Variants of a minibinder against a winged helix-turn-helix protein

Target, a winged helix-turn-helix domain-containing protein from the Rhizobium/Agrobacterium group: MAKSDKLYVTDAECAERIGLQTQDFKDMLPTLERSGFPFRDPLFKDRHYWPAVRAFLDKRAGLASSFVQRKPSVPVVKDGKVW

Starting minibinder, 94 residues: SALLEIFAEIIVKNIRRLFKKHGISRRAFLRAARDLRRAARRLERIGAGKLSDRELMRMLVREAKKIVKKHAPELLKKFEDVEKKLPKMIDILT

In silico complex, binder last:
């Protein structure tokens, strides 16, 4: 999904979108790739396909369905709907 | 798990850059790095089966601050800039 004009981003651009300094992102990247982080695409100058990166990060944060899975805050104890 | 040791190395690299930028001796950096790596191994042993990786990583951040205070106290304020970015890294790695 192209929320900006650019779908393929450099390490620096990817890090900026995530909110990390470039070097920290690069240091984490091998570990993230072992956990399923999308590999850079050699056909696009080893750049990151941002929609795939965003989906990975959303899933890891528990936001793939617009919810957080830290505690059962949504099913039973939420406000007057603690149904 | 290896995740805490990987995070320790990320912190070590940040400390290296900070110390080098501000003229702290290589010896002080090597001692700080050793202390941080030892802290990570100790936390893994103590927390095995009892604490989450998130909690262990947060504890390691607190140890890193103490280690900077010990070896380069003049950089403690500047280390706060490093410290403030670490929670997001924890969230991404876990």
């Amino acid at each position: 999904m192209a929320k900006s004009d650019k779908l393929y981003v450099t390490d620096a651009e990817c890090a900026e979108r995530i909110g990390l300094q470039t070097q920290d992102f690069k240091d984490m990247l091998p570990t993230l790739e072992r956990s399923g982080f999308p590999f850079r695409d050699p056909l696009f100058k080893d750049r990151h396909y941002w929609p795939a990166v965003r989906a990975f990060l959303d899933k890891r944060a528990g936001l793939a369905s617009s919810f957080v899975q830290r505690k059962p805050s949504v099913p039973v104890v939420k406000d007057g709907k603690v149904w | 798990s290896a995740l805490l040791e990987i995070f320790a190395e990320i912190i070590v690299k940040n400390i290296r850059r900070l110390f080098k930028k501000h003229g702290i001796s290589r010896r002080a950096f090597l001692r700080a790095a050793r202390d941080l790596r030892r802290a990570a191994r100790r936390l893994e042993r103590i927390g095995a089966g009892k604490l989450s990786d998130r909690e262990l990583m947060r504890m390691l951040v607190r140890e890193a601050k103490k280690i900077v205070k010990k070896h380069a106290p003049e950089l403690l304020k500047k280390f706060e800039d490093v410290e403030k970015k670490l929670p997001k890294m924890i969230d991404i790695l876990t």

The target site combined nonpolar residues (I18, L20, M28, L32, L57) with acidic D24 and D27, basic R34 and R60, and uncharged G19, Q21, Q23 and T31. The binder faced it with helix 1 (I6, I10, K13, N14, R17) and helix 4 (K85, K88, M89, I92, L93). All structures and effects on binding were computed, not measured. Each mutant was built on and compared with the reference, the best design up to that point, beginning with the starting sequence. All replacements were in the binder.

1. R17E/R54W/K88R altered R17, which formed salt bridges with target D24 and D27, and K88, which touched target L20 and hydrogen-bonded to the I18 backbone. Binder R54, on helix 3, had no lasting target contact. Predicted affinity fell, and the complex could not be modelled reliably. A glutamate facing two aspartates was plausibly repelled, although it was not tested alone.

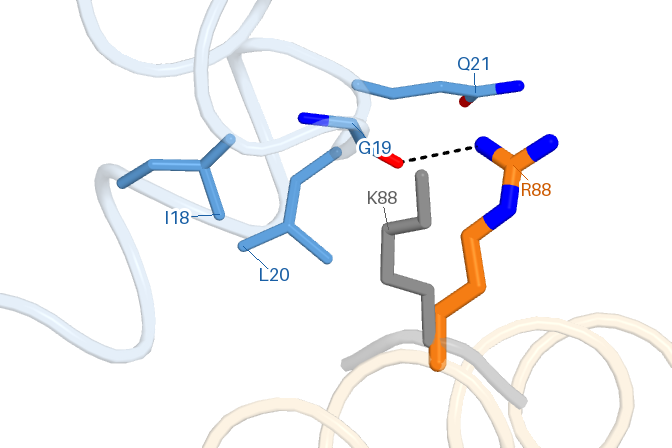
K88R near target I18, G19, L20 and Q21, with the old side chain gray, the new one orange and target residues blue. Each close-up shows one of several predicted models, with close polar atoms joined by dashes; the text counts only contacts that most of the models share.

2. N14L/R54E/K88L/L93E changed R54 and K88 along with N14, which hydrogen-bonded to target D24, and L93, which lay against target M28 and T31. The mutant ranked lower and had no dependable pose. Lost hydrogen bonds and lost nonpolar packing could both have contributed.

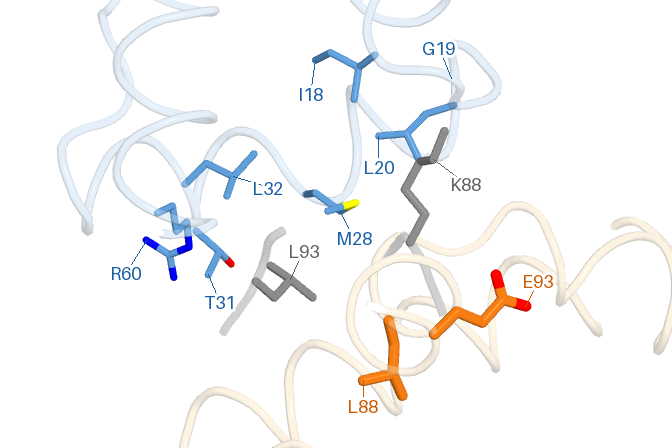
L93E and K88L overlaid on the reference pose, near target L20, M28 and T31.

3. L93E alone replaced that leucine, whose backbone also hydrogen-bonded to target R60. The modelled interaction got weaker, and the binder's placement was uncertain. The likely cause was the cost of pulling a charged group out of water to sit against target M28.

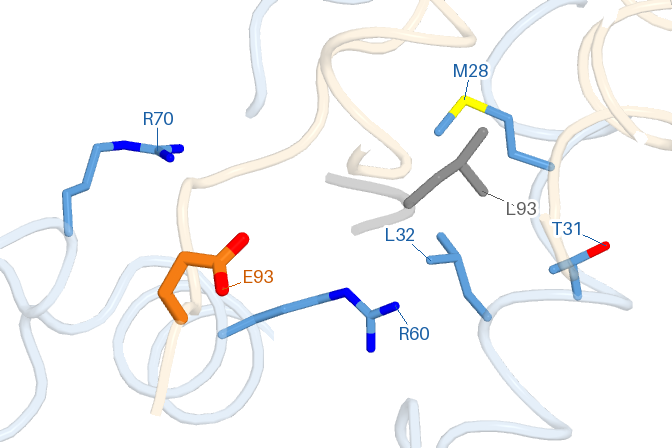
L93E overlaid on the reference pose, near target M28, T31, L32 and R60.

4. I6E/R17M/R54A replaced I6, which touched target T31, together with the salt-bridging R17 and the noncontacting R54. Predicted affinity was essentially unchanged. E6 kept the T31 contact and paired with target R34, whereas M17 made no persistent contact, and hydrogen bonds from binder N14 and K85 disappeared. A gain at position 6 may have offset a loss at 17.

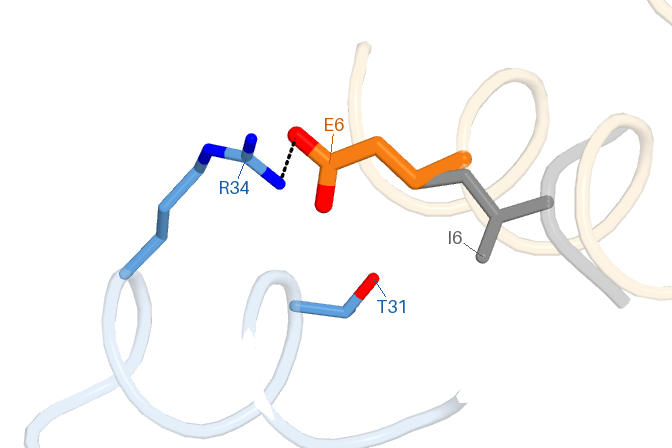
I6E beside target T31 and R34.

5. I6D put aspartate in place of the isoleucine resting on target T31. Predicted affinity rose sharply, and this mutant became the reference. D6 retained that contact and formed a salt bridge with target R34, probably the main benefit, since isoleucine offered the arginine no complementary charge. Elsewhere, binder I10 and L93 gained contacts with target D27 and L32, respectively, and K88 bonded to the target G19 backbone. Binder K13, N14 and R17 each lost a polar link to target D24 or D27.

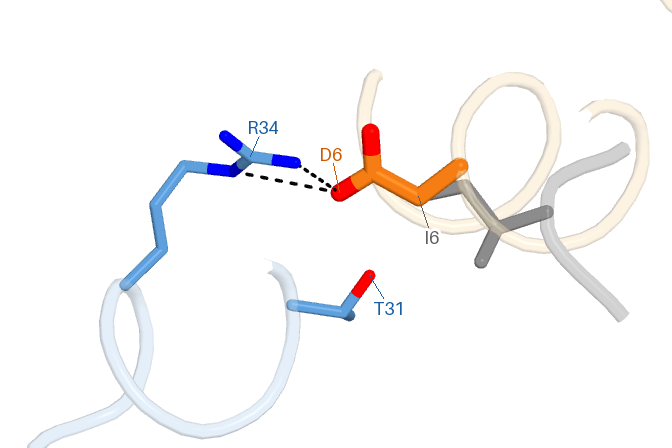
I6D beside target T31 and R34.

6. I10K/K13R/K85E/L93R changed I10 and L93, both against target M28, K13, which grazed target D27, and K85, which paired with target D24. The mutant ranked far lower, with no trustworthy pose. Charges around the methionine and an acid facing D24 were both plausible causes.

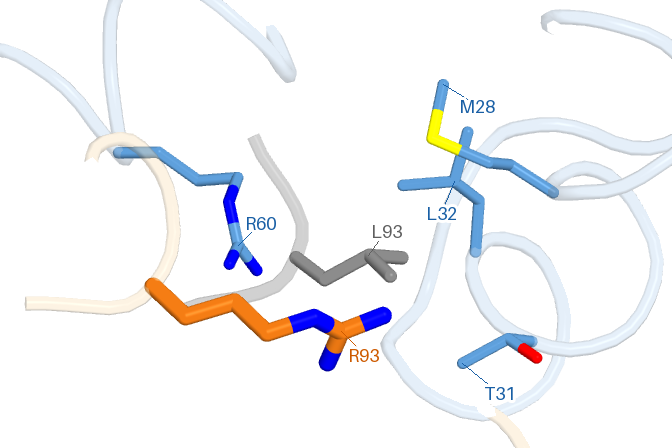
L93R overlaid on the reference pose, near target M28, T31, L32 and R60.

7. D6T/R17N/M89Y/I92T replaced the partners of target R34 and D27, plus M89 and I92, which both covered target M28. The modelled interaction got much weaker, and its geometry was unresolved. Removing salt bridges while making the nonpolar face more polar probably compounded the damage.

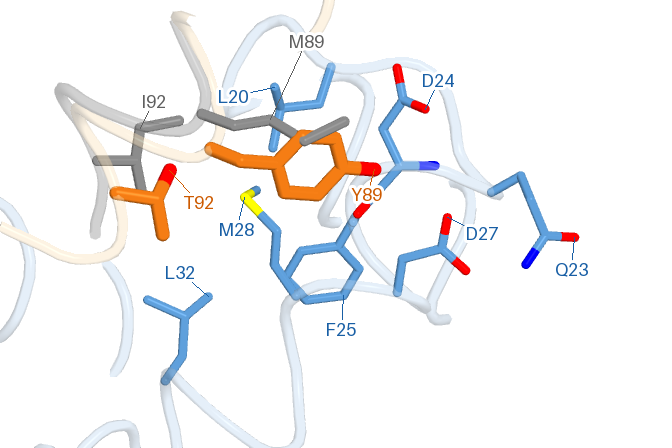
I92T and M89Y overlaid on the reference pose, near target L20, D24, M28 and L32.

8. K88I/I92V/L93Q altered the end of helix 4, where the original residues together spanned target G19, L20, M28, T31 and L32. Predicted affinity fell steeply, and no new contacts could be assigned with confidence. A smaller valine and a polar glutamine may have covered the nonpolar patch less well.

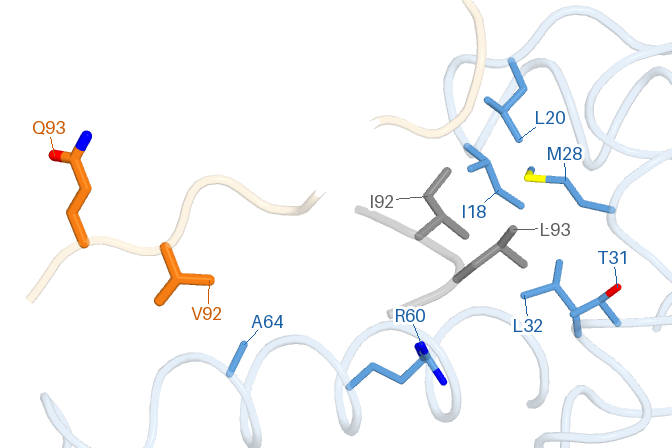
I92V and L93Q overlaid on the reference pose, near target L20, M28, T31 and L32.

9. L3F/R17P/M89Y/L93R replaced L3, which only brushed target T31, R17, which paired with target D27, and two residues against target M28. It ranked far lower and gave no reliable complex. Proline could have distorted helix 1, and arginine at 93 again brought charge to a nonpolar surface.

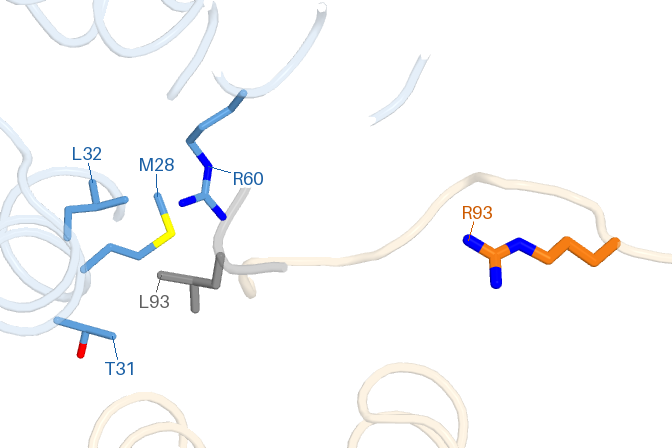
L93R on the reference pose, with target M28, T31, L32 and R60.

10. K13R/K85H/M89F/L93D changed K13 near target D27, K85 and M89 against target D24, and L93 against target M28, T31 and L32. A large fall in predicted affinity followed, leaving the pose in doubt. Mostly neutral histidine would pair poorly with D24, and aspartate at 93 likely shared the drawback of glutamate.

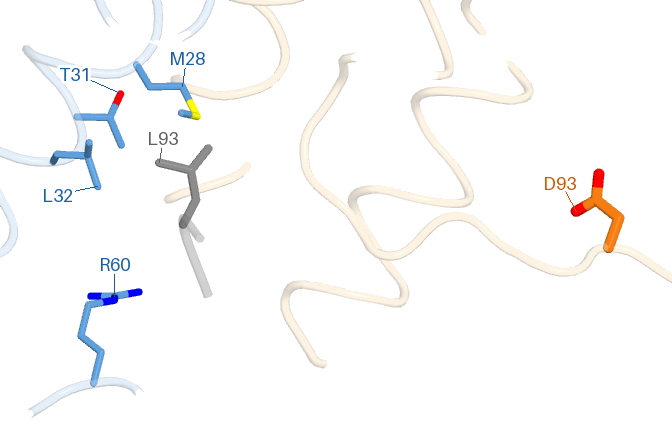
L93D overlaid on the reference pose, near target M28, T31, L32 and R60.

11. K88W/M89L/L93W replaced the lysine lying on target L20 and two side chains on target M28. The modelled interaction became much weaker, without a well-defined arrangement. The tryptophans may have been too bulky, but their effects could not be separated from that of M89L.

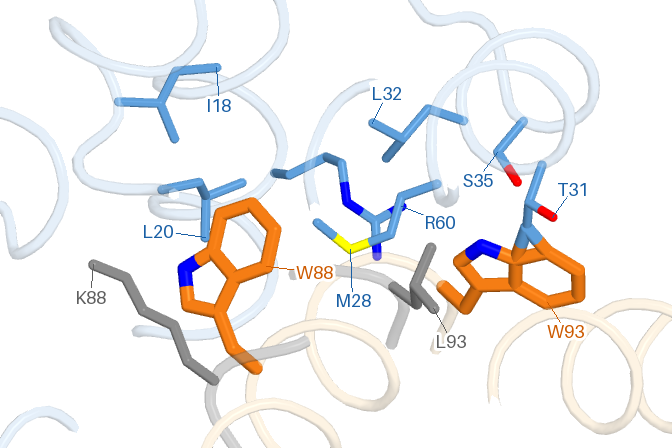
L93W and K88W near target I18, L20, M28, T31 and L32.

12. D6Q/K88Y/I92Y changed the partner of target R34 and both residues lying on target L20. This mutant ranked far lower and could not be placed reliably. Loss of the charge pair and crowding by the tyrosines were possible reasons.

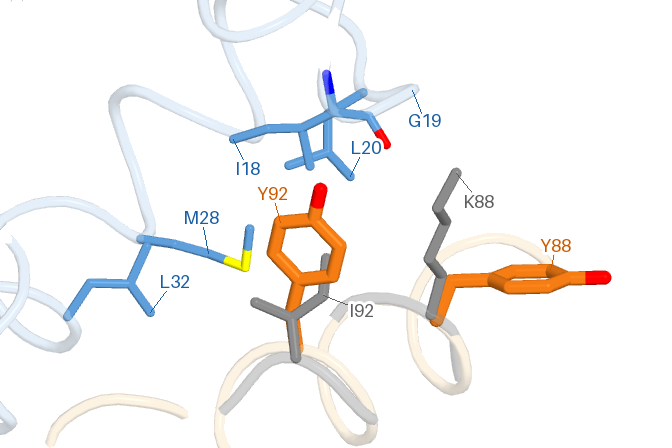
I92Y and K88Y overlaid on the reference pose, near target I18, L20, M28 and L32.

13. I10V shortened by one carbon a side chain resting on target D27 and M28. Predicted affinity fell. V10 touched the same residues, and binder K13 gained contact with D27, so the contacts alone did not explain the result. Valine perhaps filled the space less snugly.

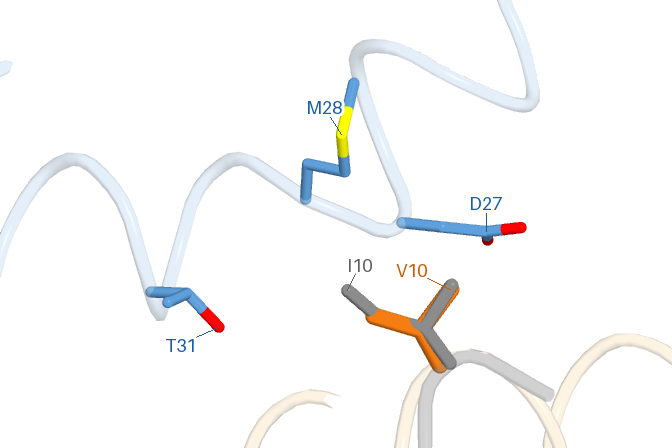
I10V beside target D27, M28 and T31.

14. A48E/R62E/I92F combined replacements at two noncontacting positions, in a loop and helix 3, with one at I92, which lay on target L20 and M28. The modelled interaction got stronger, and all three passed into the new reference. F92 kept those contacts and also reached target I18, L32 and L57, although binder L93 lost its backbone bond to target R60. Broader nonpolar packing by the ring was a likely contributor, but was not isolated.

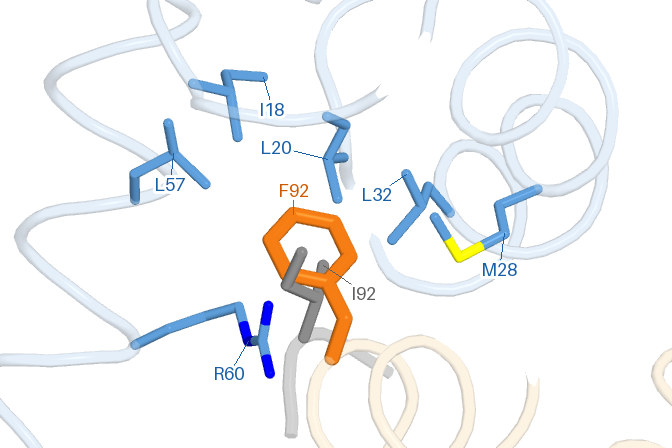
I92F among target I18, L20, M28, L32, L57 and R60.

15. D6N/K85Y/F92Y replaced the partners of target R34 and D24 and the ring on the nonpolar patch. Predicted affinity dropped sharply, and no credible pose emerged. Neither salt bridge could survive with neutral side chains, and the hydroxyl at 92 may have been costly to bury.

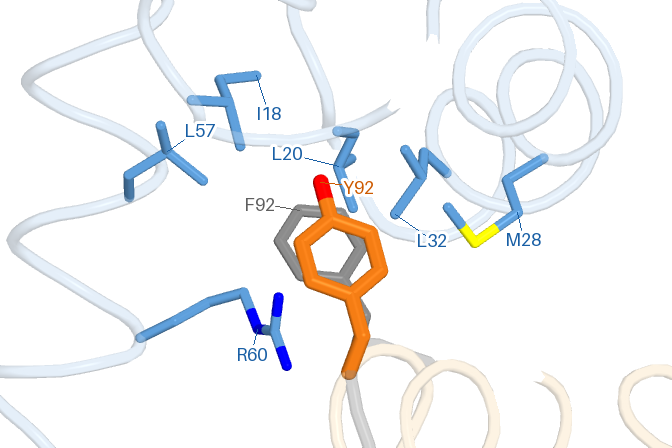
F92Y overlaid on the reference pose, among target I18, L20, M28, L32 and L57.

16. E62R/I67A/K85R/F92I changed two noncontacting helix 3 residues, the lysine paired with target D24, and the ring reaching target I18 and L57. It ranked higher and became the reference. R85 kept the salt bridge and also lay against target Q21, while I92 covered target L20, M28 and L32. Binder K88 moved its hydrogen bond from the target G19 backbone to that of I18, and L93 regained its bond to target R60. Because positions 62 and 92 had simply reverted, the advantage over mutant 5 lay among A48E, I67A and K85R. Only R85 touched the target, making its longer reach the most direct, though unproven, explanation.

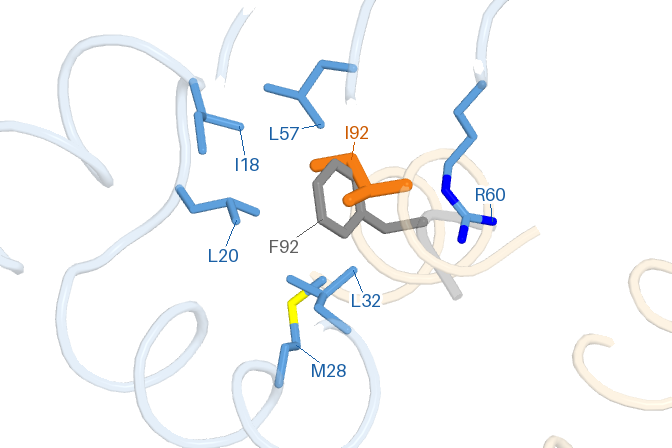
F92I among target I18, L20, M28, L32, L57 and R60.

17. R85G removed the side chain that met target Q21 and D24. The modelled interaction got far weaker. G85 scarcely reached D24, suggesting that the lost salt bridge and packing mattered, though glycine may also have loosened helix 4.

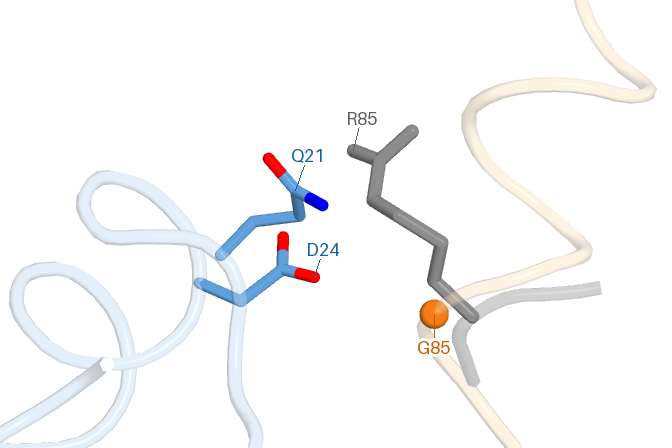
R85G beside target Q21 and D24.

18. D6T replaced the aspartate that touched target T31 and paired with R34. The mutant ranked lower. T6 still touched T31 but formed no salt bridge, supporting the inference that charge was what made aspartate useful here.

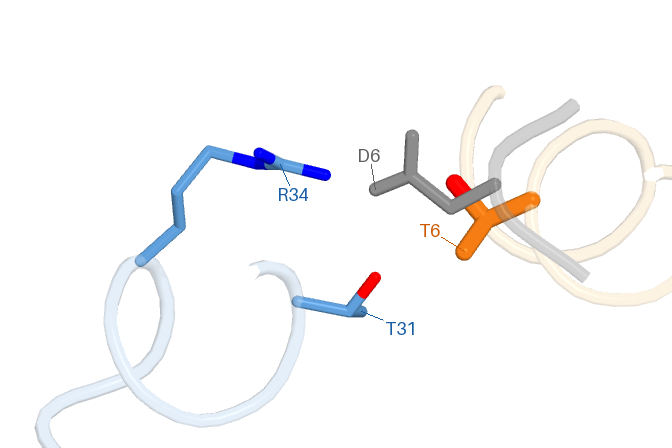
D6T beside target T31 and R34.

The best design was mutant 16, which differed from the start by I6D/A48E/I67A/K85R, ranked far above it and had a confidently predicted interface. Its sequence was: SALLEDFAEIIVKNIRRLFKKHGISRRAFLRAARDLRRAARRLERIGEGKLSDRELMRMLVREAKKAVKKHAPELLKKFEDVEKRLPKMIDILT

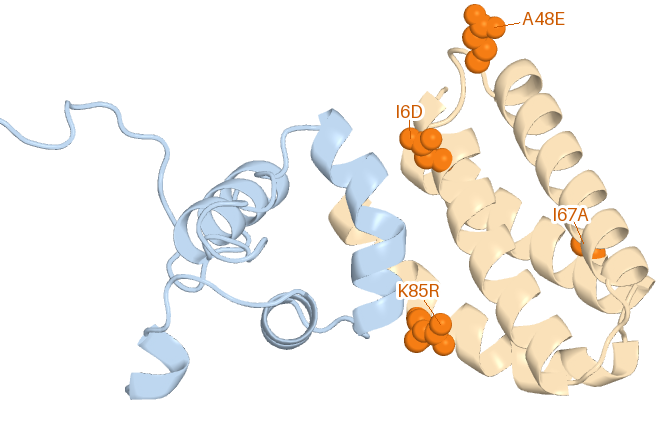
The final complex, with the target pale blue, the binder pale orange and side chains that differ from the start as orange spheres.

The predictions favored a nonpolar center flanked by complementary charges. At the center, binder I10, M89, I92 and L93 gathered around target M28 and the nearby leucines. Isoleucine outranked valine at 10, leucine outranked glutamate at 93, and position 92 accommodated isoleucine or phenylalanine. At the edges, single replacements supported aspartate at 6, facing target R34, and a long basic side chain rather than glycine at 85, facing target D24. The case for keeping R17 near target D27 and K88 along the target backbone at I18 and G19 rested on combined replacements. The predictions also argued against charged or polar residues at 93 and, less directly, against acids facing target D24 or D27 and tyrosine or tryptophan on the binding face of helix 4.